Biochemist: We start with a 64-residue minibinder against the autoproteolytic subunit of translesion error-prone DNA polymerase V from Bacteroidota.

The target is: MEEALKRRVLDIALPFVNTSIPAGFPTPALDYQEEEIDLSRILQPNPNSSFIIKVKGDSMTDANIPDGCMAVVDRSIRPGTGDIIVAALNGEYTVKRLVKAGRSWVLHPENAFYKPIVITEDCDFQVWGVVTAVIVDMRK

The starting binder is: MELLEELYSKKKGMYAIAFKEKGKDEKNSVVYFLLELANGRRFLFQIPLRMYPEALEAFREFFR

Here is the predicted structure of the unmutated complex.
């Protein structure tokens, strides 16, 4: 490994970018731009269908998805059981594991303090996409 | 842990490794990329295993 150089400053920007989302989706706002890294190129193997959100809340911490991390979401991927998805549920977005349980779909939190949510006909539920990457800034 | 790939860019002064946990169910397996930039900032990426080929290609492009 040449130099083992891990200390070079690069002119890479890390925008916490408001994503272009189909009509009806809320767009997450990014709150910091102190450092810009062009992570969008790493995170979006399907850039025409992918967007980035900031995860809020602690319902997914057992899957190593902490509050404040970034998630790359691809709306072109058909969600399946075991996938982590971003969805609108009753007017609020949520990040959960999608699980098929018998004939029902369930939004499964990855934190025992939260209860699973069974998707019924009464739910205002729309999948925005499948999480294809999670990014944690490892504080020093 | 099982090391999958190692990436280095002399030009950009950055380094990454890709690894996964051993013994995990393949359906629920994830791959991690640990990226360290030249300024010492580190980022941990978590990527579903089924998406690892695309992610690796994207990292290789980023390191080019």

How does it sit?

Structural biologist: Its fourth strand pairs with the target, binder Arg42, Leu44 and Gln46 making backbone hydrogen bonds to target Met138, Val136 and Val134. Binder Arg41 forms salt bridges with target Glu35 and Asp137, and the binder's helix rests against target Ile42, Pro45 and Thr132. All structures and binding effects here are computed predictions, not measurements.

Biochemist: What happens with the first replacement, Gln46Trp?

Structural biologist: Computed binding goes down sharply. Besides pairing strands, the glutamine hydrogen-bonds to the backbone of target Ala63 and Asn64. With tryptophan, the binder cannot be placed reliably, perhaps because the bulky ring cannot reproduce those bonds.

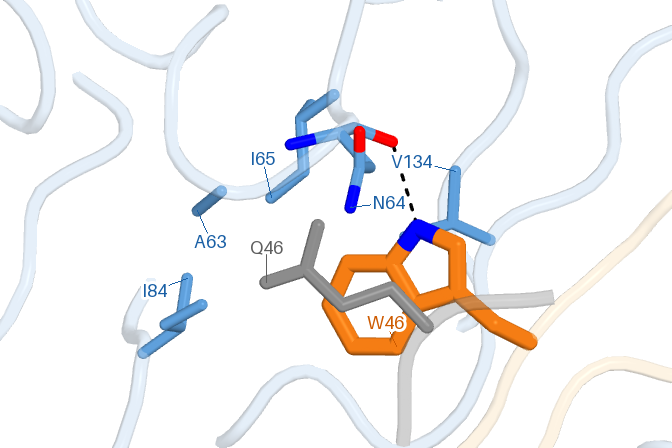
Gln46Trp, with the old side chain gray, the new one orange, and target residues including Ala63, Asn64 and Val134 blue. Dashes in these pictures mark polar contacts in a single prediction; only those that persist from model to model count as bonds in the text.

Biochemist: And next door, Phe45Ile?

Structural biologist: It comes out far ahead in the prediction and becomes the working design. Phenylalanine lies against target Leu39, Leu43 and Ile135; isoleucine gives up Leu43. The binder shifts, shedding some other contacts but bringing its Leu35 and Phe62 onto target Leu39, and its Arg41 into a salt bridge with target Glu36. A compact, branched side chain may let the surfaces settle together.

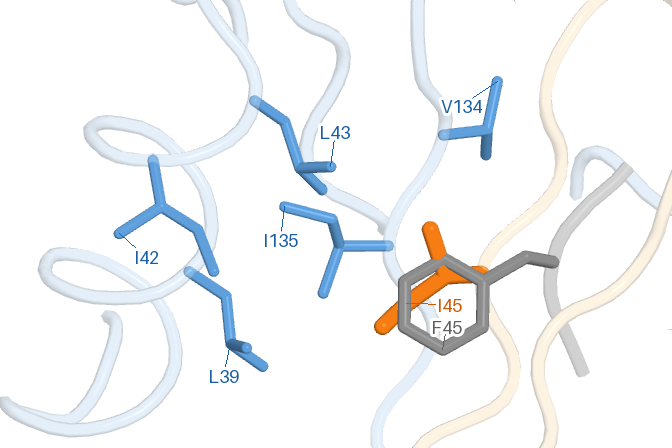
Phe45Ile beside target Leu39, Leu43 and Ile135.

Biochemist: What does Glu26Pro do on that background?

Structural biologist: Computed binding is about the same. Neither residue makes steady contact with the target from this loop, and glutamate stays.

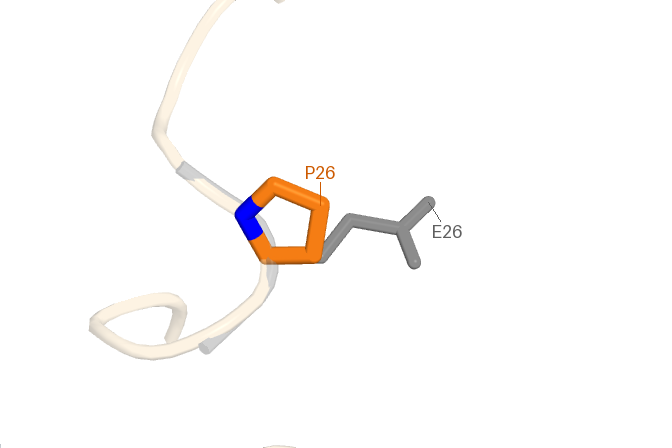
Glu26Pro, with no target residue close enough to draw.

Biochemist: How about Met14Leu, in the second strand?

Structural biologist: It comes out level in the prediction and is not kept. Neither side chain engages the target steadily. Binder Arg41 loses target Glu36 and binder Phe62 loses target Leu39, suggesting those particular contacts are dispensable.

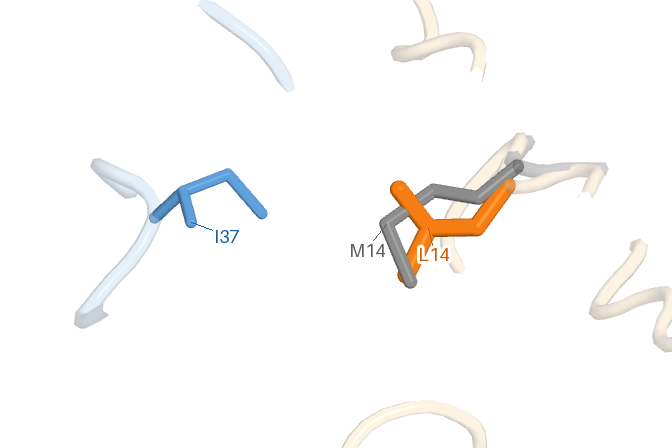
Met14Leu near target Ile37, with the old binder laid onto the new pose.

Biochemist: And Met51Arg, in the helix?

Structural biologist: That is a poorer predicted binder, so methionine stays. Both residues rest on target Thr132, but the pose moves. This spot may prefer an uncharged side chain.

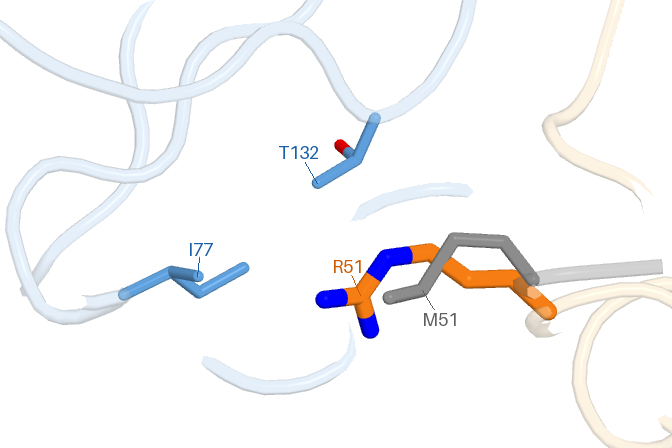
Met51Arg beside target Ile77 and Thr132.

Biochemist: What about Phe43Met, on the pairing strand?

Structural biologist: It falls far behind in the prediction. Phenylalanine spans target Glu35, Glu36, Leu39 and Asp137, whereas methionine keeps only Glu36 and Leu39, and the binder shifts. Even acidic residues offer carbon atoms for packing, and a broad ring probably covers them better than a thin chain.

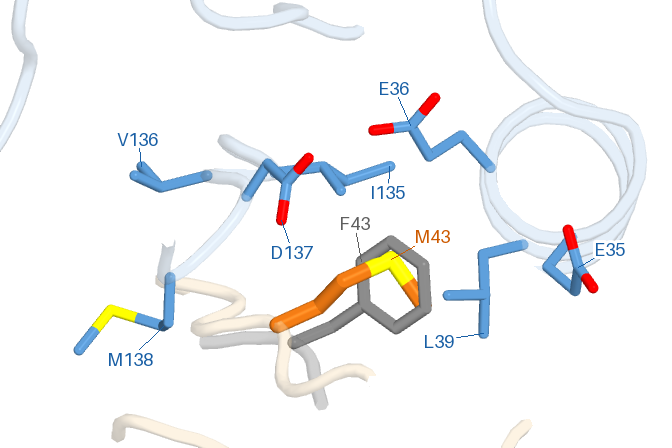
Phe43Met among target Glu35, Glu36, Leu39 and Asp137.

Biochemist: How does Ile45Met fare?

Structural biologist: Computed binding drops steeply, so isoleucine stays. Methionine keeps target Leu39 and Ile135 and reaches Leu43, as phenylalanine does. Other contacts appear too, although binder Arg41 loses target Glu36. All three residues are hydrophobic, so shape may decide: only isoleucine branches at its beta carbon, which suits a strand.

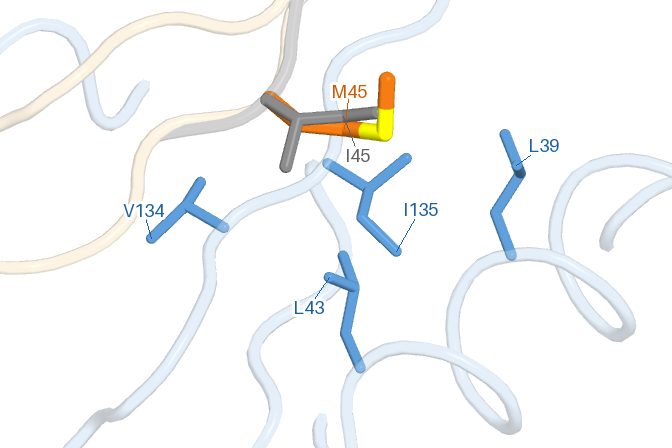
Ile45Met beside target Leu39, Leu43 and Ile135.

Biochemist: And Gly13Phe, in the second strand?

Structural biologist: It is a much poorer predicted binder. Neither residue holds a target contact, but the pose changes: binder Leu3 and Leu4 find the target, while binder Leu35, Leu37 and Arg41 lose target Leu39, Glu35 and Glu36, respectively. Making room for a ring may disturb the binder's own shape.

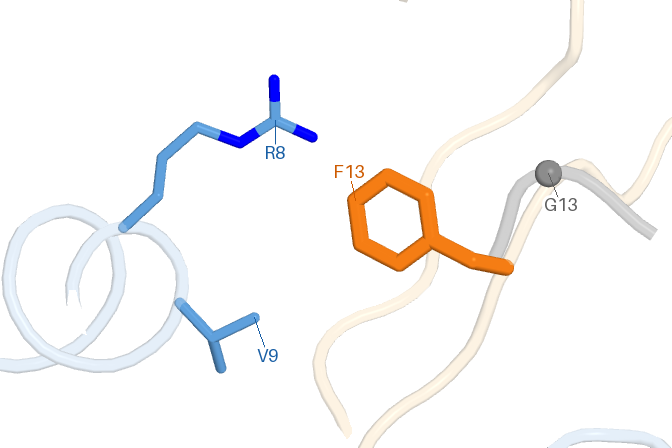
Gly13Phe near target Arg8 and Val9, with the old binder laid onto the new pose.

Biochemist: What comes of Tyr8Phe, in the first strand?

Structural biologist: Predicted binding hardly changes, and tyrosine stays. It has no steady partner at this step and phenylalanine only grazes target Glu2, so the hydroxyl seems to matter little.

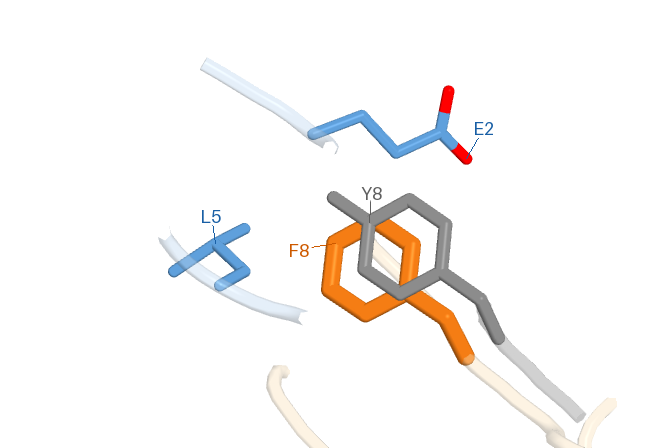
Tyr8Phe near target Glu2 and Leu5.

Biochemist: And Tyr15Asp, in the second strand?

Structural biologist: It comes out behind in the prediction. Neither residue contacts the target steadily here, so direct contacts do not explain it. The binder moves, its Met14 meeting target Asp38 and Leu39 as its Phe62 leaves Leu39. Aspartate, a poor strand former, may unsettle the sheet.

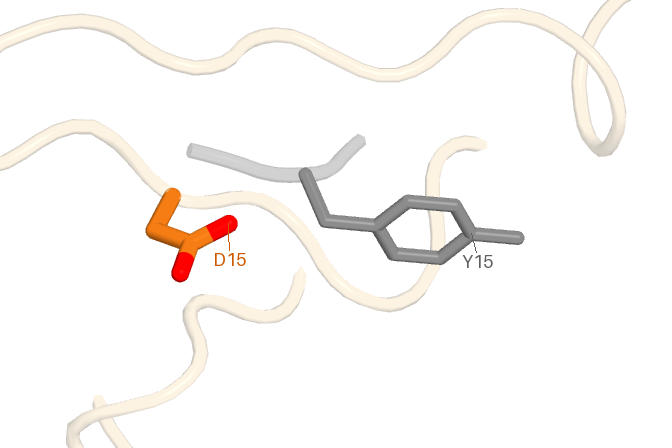
Tyr15Asp, with the old binder laid onto the new pose and no target residue close enough to draw.

Biochemist: What does Lys10Arg do?

Structural biologist: Computed binding holds about level, and lysine stays. This loop position keeps its charge and still lacks a steady partner. Binder Leu37 and Arg41 lose target Glu35 and Glu36, respectively, at no evident cost.

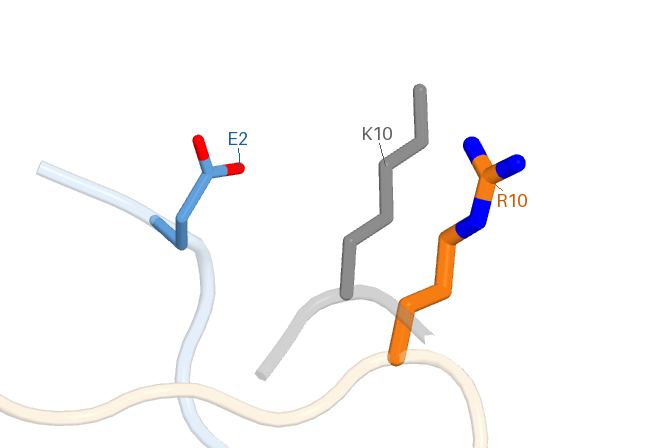
Lys10Arg near target Glu2.

Biochemist: How about Ala58Ser, in the helix?

Structural biologist: The prediction is roughly a tie, so alanine remains. Serine sits against target Ile42, which alanine only brushes, but the binder shifts and its Phe62 leaves target Leu39. The changes may offset each other.

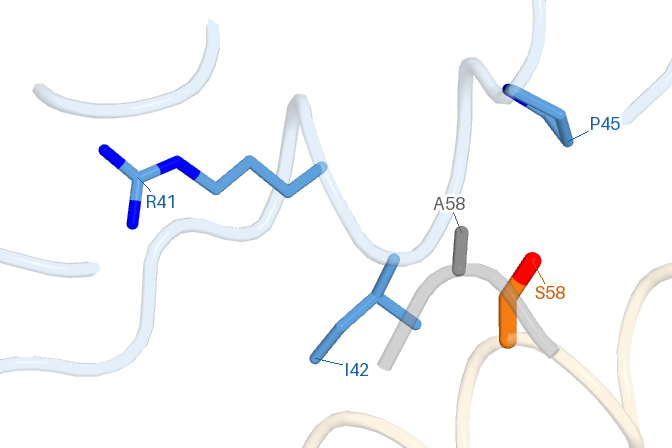
Ala58Ser near target Arg41, Ile42 and Pro45.

Biochemist: And Gly40Glu, in the fourth strand?

Structural biologist: It is neither a better nor a poorer predicted binder, and is set aside. Glycine skims target Lys140, while glutamate forms no lasting contact despite their opposite charges.

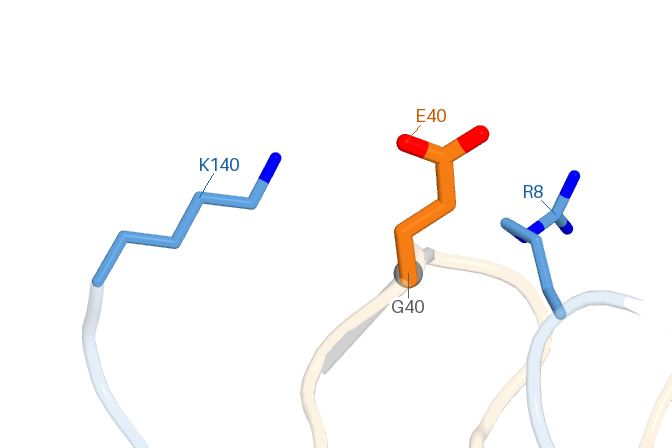
Gly40Glu near target Arg8 and Lys140.

Biochemist: What about the charge reversal Glu54Lys?

Structural biologist: Computed binding is essentially unchanged, and glutamate stays. It lightly touches target Pro45 from the helix, and lysine just reaches Pro45 and Asn46. Charge seems unimportant at this edge.

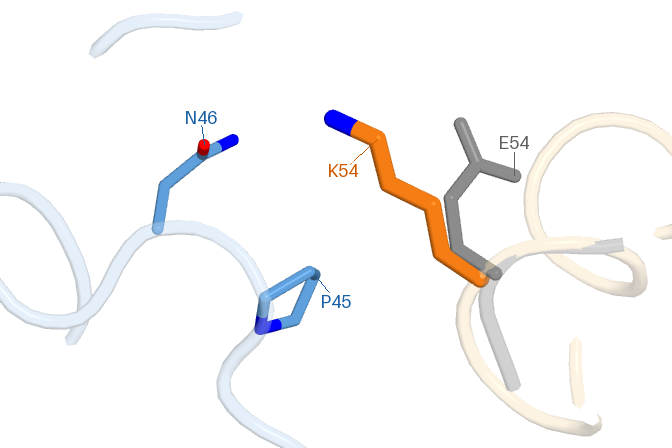
Glu54Lys near target Pro45 and Asn46.

Biochemist: And Val30Pro, in a loop?

Structural biologist: Computed binding goes up, and this becomes the working design. Neither residue contacts the target steadily, but binder Phe19 now lies against target Ala13. Proline restricts the backbone and may help position the neighbouring strands, an indirect effect the contacts cannot confirm.

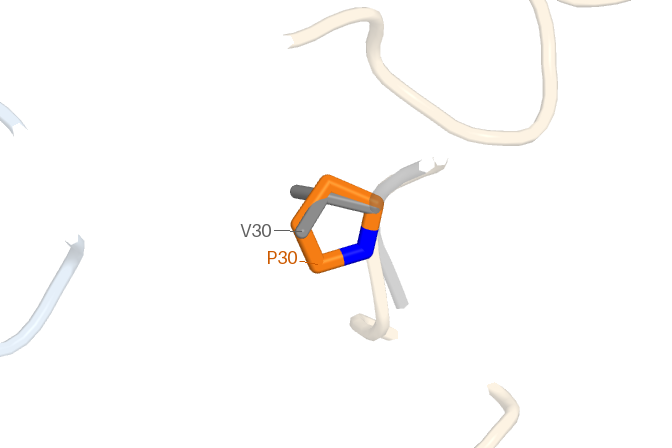
Val30Pro, with no target residue close enough to draw.

Biochemist: With that proline in place, what does Met51Arg do?

Structural biologist: It again comes out behind in the prediction. Arginine keeps methionine's contact with target Thr132, but the pose shifts. Binder Ile45 gains target Leu43, while binder Glu6 loses its salt bridge to target Lys6 and binder Tyr8 leaves target Glu2. Two similar results suggest arginine itself suits this site poorly.

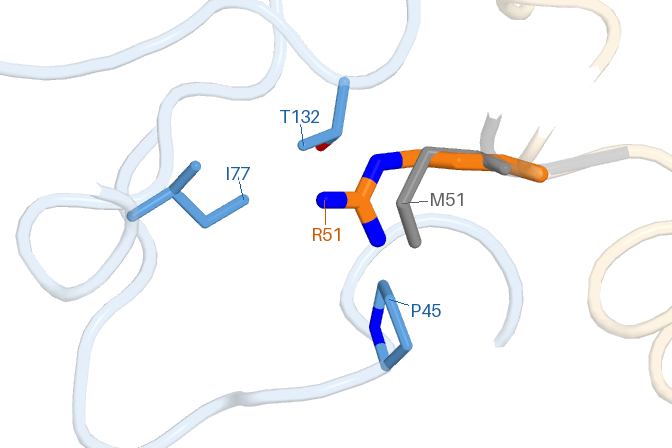
Met51Arg near target Pro45, Ile77 and Thr132.

Biochemist: Which design is best overall?

Structural biologist: Phe45Ile + Val30Pro, a far better predicted binder than the start, with a confidently modelled interface.

Its sequence is: MELLEELYSKKKGMYAIAFKEKGKDEKNSPVYFLLELANGRRFLIQIPLRMYPEALEAFREFFR

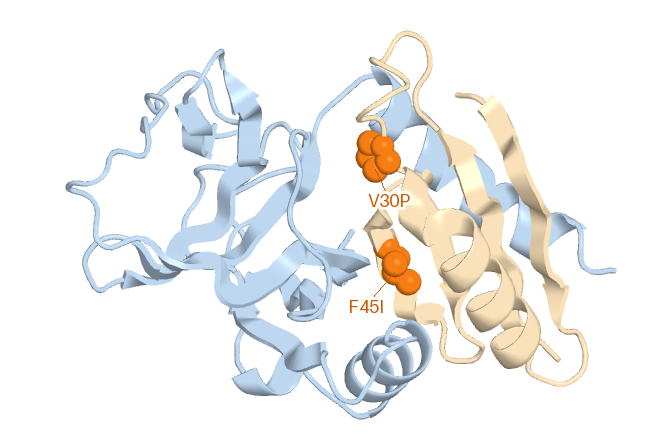
The final complex, with the target pale blue, the binder pale orange and the side chains of Phe45Ile + Val30Pro as orange spheres.

Biochemist: So what does this target want from a binder?

Structural biologist: The predictions favor a strand paired with target Val134 through Met138. On it, they favor an aromatic ring at binder position 43, compact, branched isoleucine at 45 against target Leu39 and Ile135, and hydrogen-bonding glutamine at 46. Elsewhere they prefer methionine at 51 and proline at 30.

The final model also has binder Arg41 bridging target Glu35, Glu36 and Asp137, binder Phe59 and Phe62 covering target Ile42, and binder Tyr15, Ile17, Phe19 and Leu34 meeting the target's helical surface around Val9 and Ala13, though no step isolates those contacts.

The binder replacements to avoid, by these predictions, are bulky rings at 13 or 46, methionine at 43 or 45, a return to phenylalanine at 45, aspartate at 15 and arginine at 51. Changing charge at the rim brings no predicted gain, and the fit of the central strand appears to matter more than extra contacts.